# A minibinder against a helical face of a ferritin/DPS domain protein

A lone histidine, on a loop near the target's N terminus, marked one edge of the binding site. Most of the remaining site was helical, with acidic side chains, serines and a lysine surrounding a small nonpolar patch. The target was a ferritin/DPS domain-containing protein from Bacilli, possibly a single domain of it, and the binder was an 84-residue helical miniprotein.

Target sequence: MEHTSHPHVSNEDNKKVQDIVNKVVATEAVYLFKLYHRHFYVKGSHFFTLHEKFEELYTHTTEVFDEVAERLLAIDGQPYSSMTEFIEHSALEDYPQSKKTADMDMVRDTISDIHAIVKLLVDAIELTSEVGDSVTEDLLIGYKTEYDKQIWMLNAFLGRAAE

Starting binder sequence: SEETRIVREIARTIIEAAQFLIEYYAQEPNGDDPRIREDRAHLGRLVRFLERAMEDGDSNEDLLLLVRLIARAMKRLVEAAANQ

The predicted pose of the binder on its target:
Amino acid sequence: MEHTSHPHVSNEDNKKVQDIVNKVVATEAVYLFKLYHRHFYVKGSHFFTLHEKFEELYTHTTEVFDEVAERLLAIDGQPYSSMTEFIEHSALEDYPQSKKTADMDMVRDTISDIHAIVKLLVDAIELTSEVGDSVTEDLLIGYKTEYDKQIWMLNAFLGRAAE
Amino acid sequence: SEETRIVREIARTIIEAAQFLIEYYAQEPNGDDPRIREDRAHLGRLVRFLERAMEDGDSNEDLLLLVRLIARAMKRLVEAAANQ
């Protein structure tokens, strides 16, 4: 029996896609609040740049969270929607963040978070490719592309800061 | 590096093969089949992603991911046409 939103995809395969996409939902939710923390508490000589950069990042993350949750709805999934669910299913660990973390360490932590997200996205891309959910696959490739660019830019920032 | 040169050669080769299949299955009777049209469109989008990744100097790991996705999409397109 084929799924109505993608006629080549079985109900069993669609469930696998739903599960990994919902993990992306949870992971983006946790990441979003990590970025707000950095936005609120960043201090130092790079304050104006990083305060604005963290806002840019959580704005993008909000868009991703909304889009991926809506894709999940479109394939008959049920997006996680409570903090308990986000924490339980996220690829990122949620624990109280230090309010005294140095600005460059916040950038390093952000790069680390994005790497974890990209690792999850690669797994999701492979799965959607295997089952033939090309629409979800294309969406996830787009997210990975942008996150790869963010990693490059943040690493470039650290190079300037370290010099 | 030698690895980077080889990976880019593989990427260019699979782009050429994918473009051939896209054109080949554009012809009647296959070109009008909705499943084949969708599979051709998906393959075309993957080719565009790989072309962009090569232009942007993306890592060998990322290029090889796209190569694998393209190879799978090519196989799916051929299978769809064979089952018509």
């Amino acid at each position: 029996m084929e799924h109505t939103s993608h006629p080549h995809v079985s109900n069993e395969d669609n469930k696998k896609v739903q599960d990994i996409v919902n993990k992306v939902v949870a992971t983006e939710a946790v990441y979003l609040f990590k970025l707000y923390h950095r936005h609120f508490y960043v201090k130092g000589s790079h304050f104006f740049t990083l305060h604005e950069k963290f806002e840019e990042l959580y704005t993008h993350t909000t868009e991703v969270f909304d889009e991926v949750a809506e894709r999940l709805l479109a394939i008959d999934g049920q997006p996680y929607s409570s903090m308990t669910e986000f924490i339980e299913h996220s690829a990122l660990e949620d624990y109280p963040q230090s309010k005294k973390t140095a600005d460059m360490d916040m950038v390093r932590d952000t790069i680390s978070d994005i790497h974890a997200i990209v690792k999850l996205l690669v797994d999701a891309i492979e799965l959607t490719s295997e089952v033939g959910d090309s629409v979800t696959e294309d969406l996830l490739i787009g997210y990975k592309t942008e996150y790869d660019k963010q990693i490059w830019m943040l690493n470039a920032f650290l190079g300037r800061a370290a010099e | 590096s030698e690895e980077t040169r080889i990976v880019r050669e593989i990427a260019r080769t699979i782009i050429e093969a994918a473009q051939f299949l896209i054109e080949y299955y554009a012809q009647e009777p296959n070109g009008d089949d909705p499943r084949i049209r969708e599979d051709r469109a998906h393959l075309g989008r993957l080719v565009r992603f790989l072309e962009r990744a090569m232009e942007d100097g993306d890592s060998n790991e990322d290029l090889l991911l796209l190569v694998r996705l393209i190879a799978r999409a090519m196989k799916r397109l051929v299978e769809a046409a064979a089952n018509q």

All structures and binding effects described here were computed, and none was measured.

The starting binder met the target through helices 2 and 3. On helix 2, R35 lay against the target's H8, H42 hydrogen-bonded to E137, R45 formed a salt bridge with D138, and F49 rested on I141. From helix 3, L65 and L69 supplied nonpolar contact, D62 paired with the target's K144, and R68, R72 and R76 engaged the stretch from E126 to E130. At each step, a script applied edits to the current lead, the best design up to that point, and the variant was compared with it.

## Helix 2 beside the target's I141

L46Y was predicted to destabilize the complex and was not kept. The binder's L46 had only grazed the target's E137 and I141, and with tyrosine there the binder could not be placed reliably. The larger ring may have crowded a position with little spare room.

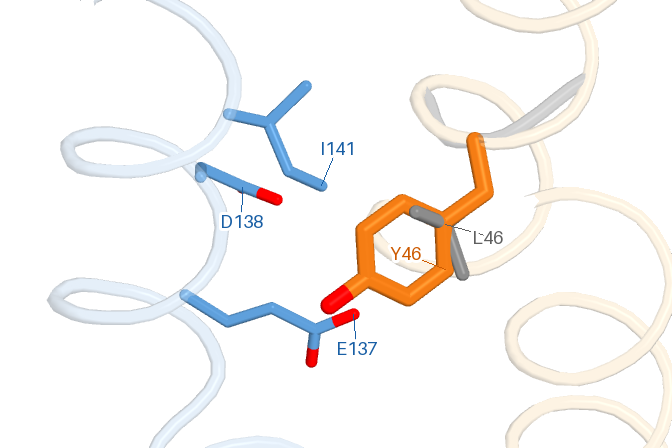
L46Y laid onto the earlier design's pose near E137, D138 and I141, with the old side chain gray, the new one orange and target residues blue. Dashes in these pictures mark polar contacts in a single prediction; the description keeps to bonds found in a majority of the models.

## The arginines facing E126, E130 and D138

Under the R45I/R68S/R72F variant, the modelled interaction with the target was disfavoured, and the lead stood. R45 and R68 had formed salt bridges with the target's D138 and E126, respectively, while R72 had hydrogen-bonded to S129 and lain against S129 and E130. No dependable pose emerged for the variant. Removing so much positive charge opposite an acidic surface was a plausible cause, although this step could not separate the edits.

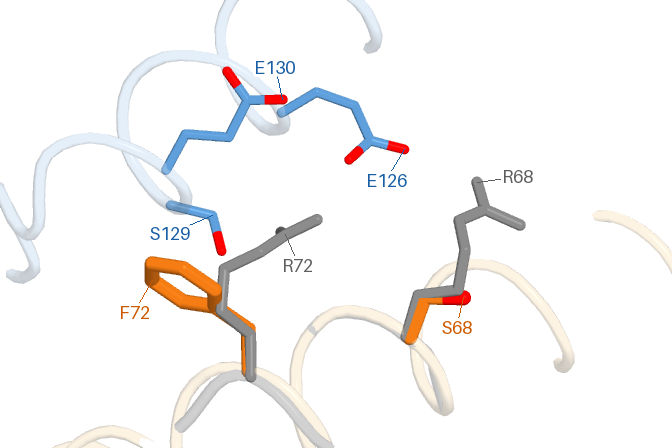
R72F and R68S laid onto the earlier design's pose, with the target's E126, S129 and E130.

Swapped into the current lead alone, R72F impaired predicted binding and was dropped. The binder's placement again became uncertain. Phenylalanine retained bulk, but it could neither donate a hydrogen bond to the target's S129 nor complement the nearby glutamates.

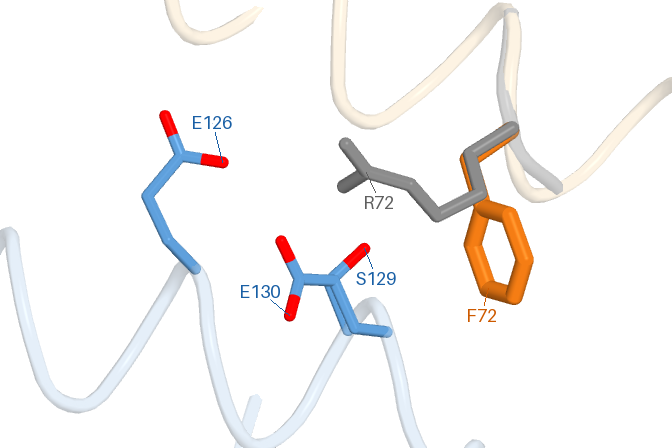
R72F laid onto the earlier design's pose beside the target's E126, S129 and E130.

Following R72V, the binder was expected to bind more weakly, so arginine stayed. The short, branched valine also left the pose unresolved. Since both a large and a small nonpolar residue had fared worse, the position probably depended on arginine's charge and hydrogen bonding together with its reach.

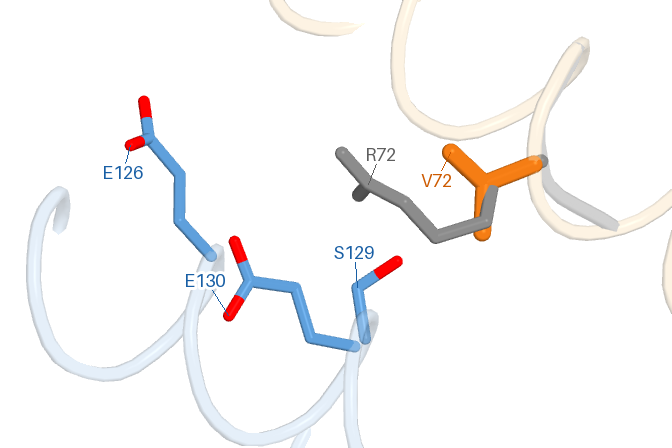
R72V with the target's E126, S129 and E130.

## The edge near H8 and S134

The predicted outcome of R35E for engagement of the target was an improvement, and the variant became the current lead. Arginine had simply lain against the target's H8, whereas glutamate kept that contact and added a hydrogen bond. A carboxylate can accept a hydrogen bond from a histidine ring, and it avoids the repulsion arginine would meet if the ring were protonated. Either the new bond or the removal of arginine could have accounted for the gain.

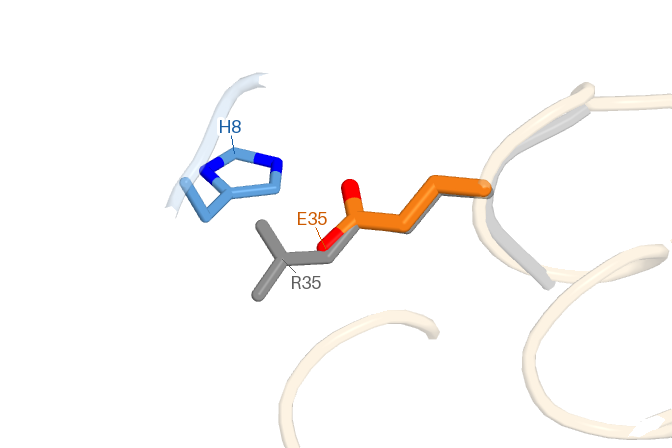
R35E beside the target's H8.

E35K/E38I/L46V was computed to destabilize the complex and was set aside. In the lead, E35 had hydrogen-bonded to the target's H8 and E38 to S134, while L46 had brushed E137 and I141. The variant had no trustworthy pose. It returned positive charge to position 35, removed the polar group at 38 and shortened the side chain at 46, and any of these could have contributed.

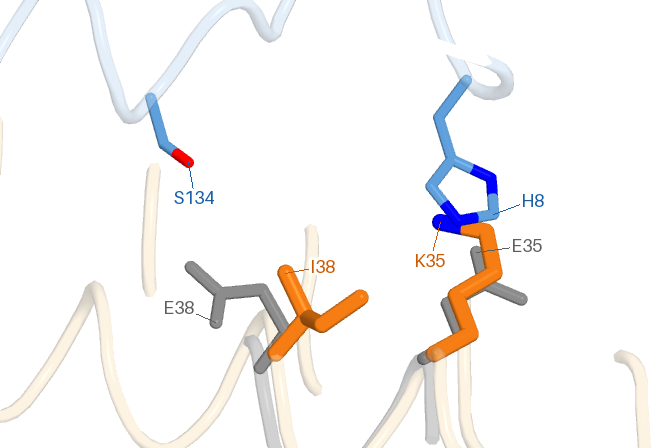
E38I and E35K with the target's H8 and S134.

## Helix positions outside the contact surface

Under the E51Q variant, the predicted interaction was essentially unaffected, and the lead was unchanged. Neither glutamate nor glutamine at this helix 2 position made lasting contact with the target, so the charge appeared to matter little.

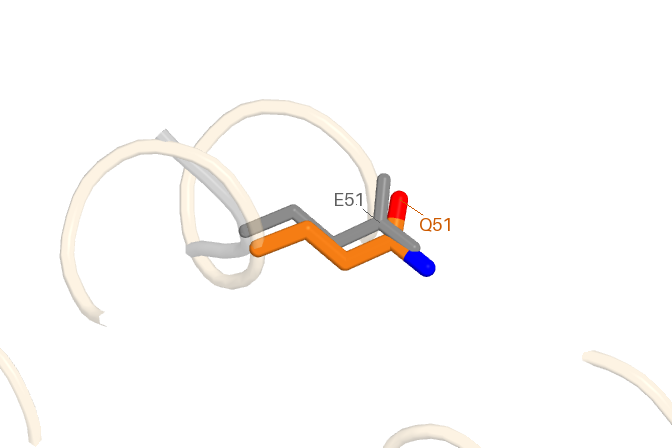
E51Q, with no target residue close enough to be drawn.

Introduced into the current lead, A71E severely impaired predicted binding and was rejected. A71, on helix 3, had made no sustained contact with the target, yet the variant could not be positioned with any certainty. The contacts did not explain this. One possibility was that a larger, charged side chain disturbed the binder's own packing next to R72.

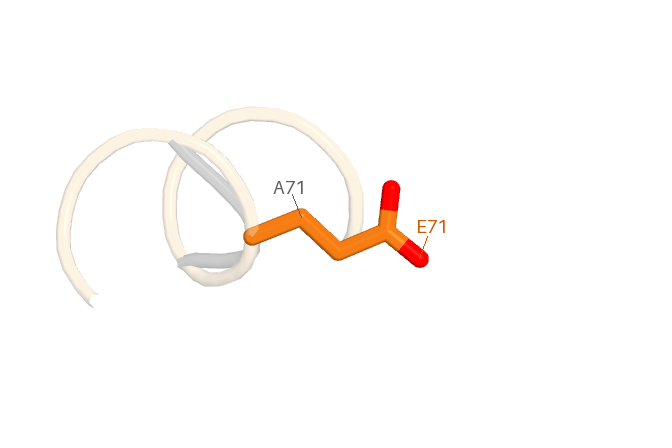
A71E laid onto the earlier design's pose, with no target residue near enough to show.

## The interface rim and the I141 patch

Following N30T/L66Y/N83A, the binder was predicted to bind more strongly, and all three edits were carried forward. Position 30, in a loop, and position 83, at the end of helix 3, stayed clear of the target before and after. L66 had also been out of contact, but Y66 reached far enough to touch the target's I141 and T145 lightly. Meanwhile, the binder's R45 lost its packing against D138 while keeping the salt bridge. The tyrosine may have extended coverage of the nonpolar patch, but no variant isolated its effect.

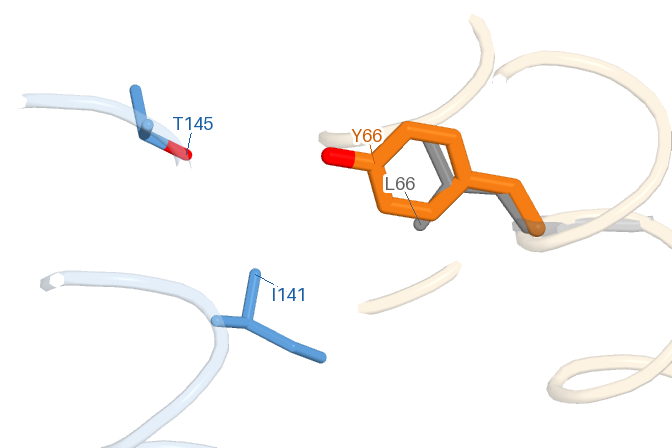
L66Y near the target's I141 and T145.

For modelled engagement of the target, E35S brought no appreciable change, and glutamate was retained. E35 had rested against the target's H8 in this lead, without a steady hydrogen bond, and the shorter serine only skimmed it. This tolerance suggested that the earlier gain at position 35 owed more to removing arginine than to a specific bond from glutamate.

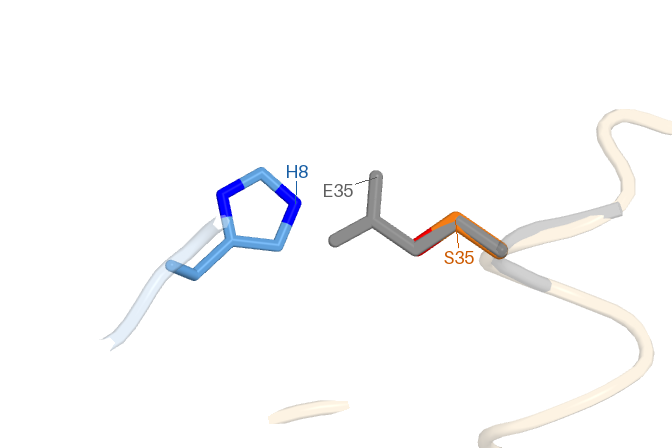
E35S beside the target's H8.

F49V was predicted to stabilize the complex and gave the new lead. Both phenylalanine and valine at this helix 2 position sat against the target's I141, so the contacts alone did not account for the gain. The compact valine may have fitted the isoleucine more easily, particularly with the binder's Y66 now approaching the same residue.

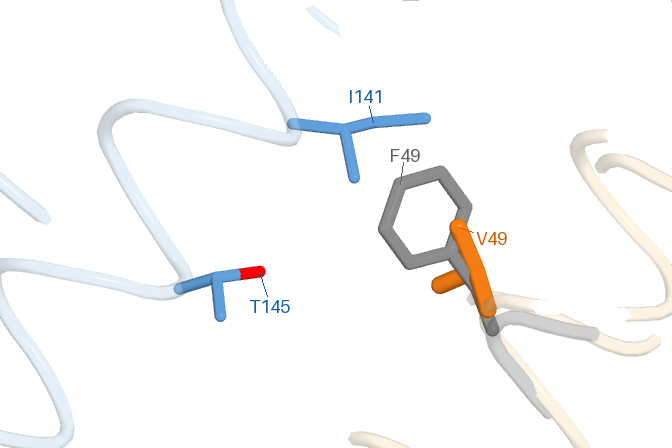
F49V with the target's I141 and T145.

## The contact with D138

Under the R45L variant, the computed interaction was disfavoured, and R45 was kept. Leucine still lay against the target's D138, but the salt bridge was gone. Nonpolar contact apparently could not replace charge pairing with this aspartate, consistent with the earlier loss in the variant containing R45I.

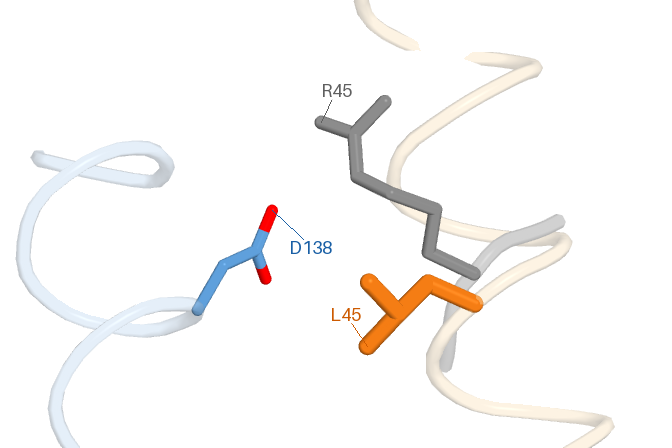
R45L opposite the target's D138.

## Helix 1 and other positions away from the target

Placed in the current lead, I15V did not noticeably alter predicted binding and was not adopted. Neither side chain at this helix 1 position engaged the target, and the loss of a methyl group seemed to be tolerated.

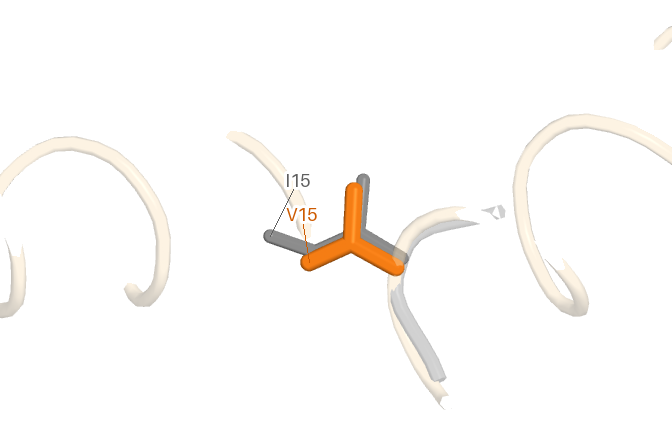
I15V, with no target residue within drawing range.

Following A11G/R37K/R40I, the binder was expected to bind about as strongly as before, and the lead stood. Position 11 on helix 1 and positions 37 and 40 on helix 2 had no persistent target contact in either design. Unlike the arginines facing the target's carboxylates, R37 and R40 appeared replaceable, at least in this combination.

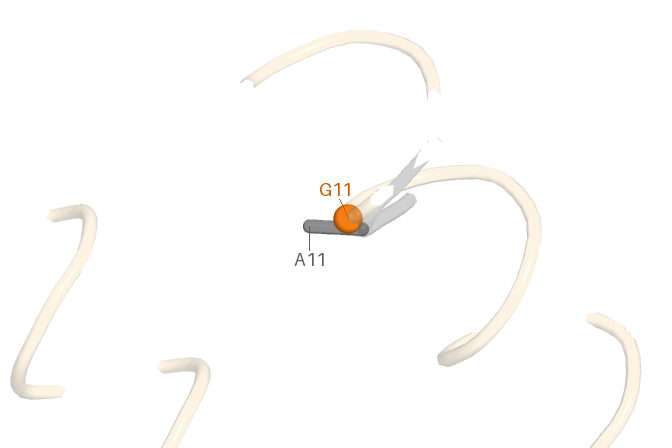
A11G, with no target residue close enough to appear.

The predicted outcome of D56N was little or no change, so aspartate remained. Both residues at this helix 2 position stayed out of contact with the target, which probably explained why neutralizing the charge made so little difference.

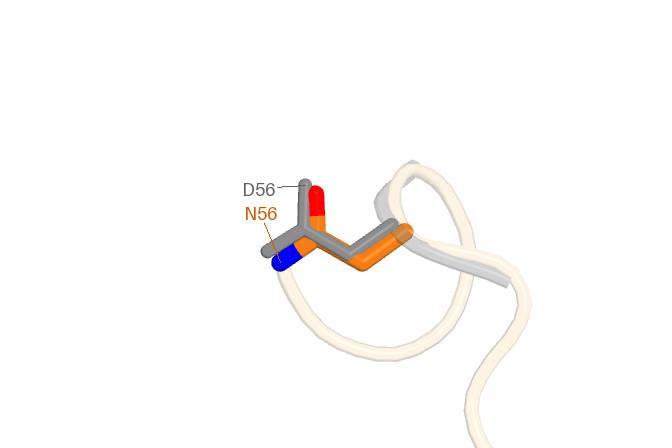
D56N, with no target residue near enough to be drawn.

R8E/Q19L/E79A left the modelled stability of the complex about the same and was not carried forward. The binder's positions 8 and 19 on helix 1 and 79 on helix 3 formed no regular contacts with the target, before or after. Together, these changes in charge and polarity appeared to lie too far from the interface to affect it.

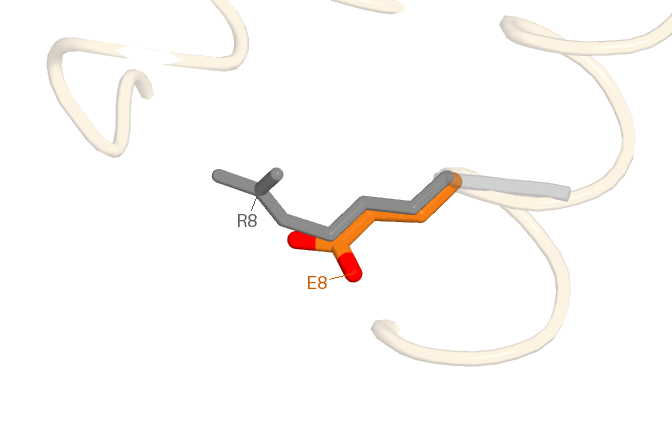
The binder's R8E edit, with no target residue close enough to show.

## The resulting design

The best design overall carried N30T/R35E/F49V/L66Y/N83A. Its predicted binding was far better than that of the starting binder, and its interface was modelled with confidence.

Final binder sequence: SEETRIVREIARTIIEAAQFLIEYYAQEPTGDDPEIREDRAHLGRLVRVLERAMEDGDSNEDLLLYVRLIARAMKRLVEAAAAQ

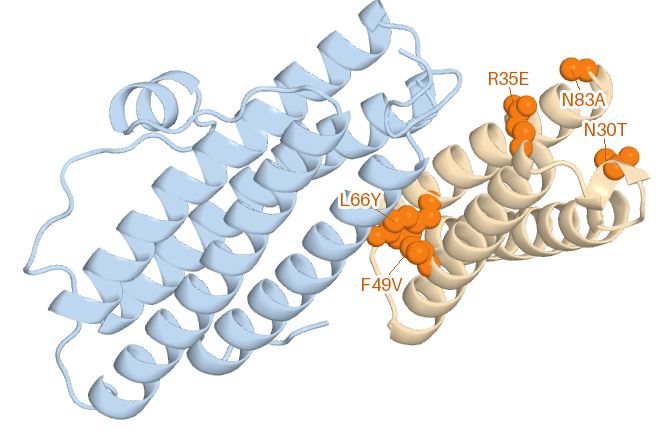
The whole final complex, with the target pale blue, the binder pale orange and side chains that differ from the start shown as orange spheres.

## What the predictions favoured at this site

The predictions favoured positive, hydrogen-bonding side chains opposite the target's acidic residues. In the final model, the binder's R45 paired with D138, and R72 bridged E126 and E130 while hydrogen-bonding to S129. Both had single-edit support. R68 also paired with E126 but was never changed alone. Left untested were R76, bonded to the backbone of S129 and E130, H42, bonded to E137 and D138, and D62, paired with K144 despite the like charge of D148 nearby.

The nonpolar patch was covered by aliphatic side chains, with the binder's V49 on I141, L69 on I125 and I141, and L65 against V122, E126 and K144. Valine was preferred to phenylalanine at 49, while Y66 had support only as part of a combined edit. Opposite the target's H8, glutamate at 35 was favoured over arginine, and serine served about as well as glutamate.

The predictions argued against nonpolar replacements at binder positions 45 and 72, tyrosine at 46 and, most strongly, glutamate at 71. Most other edits away from the interface left predicted binding about where it had been.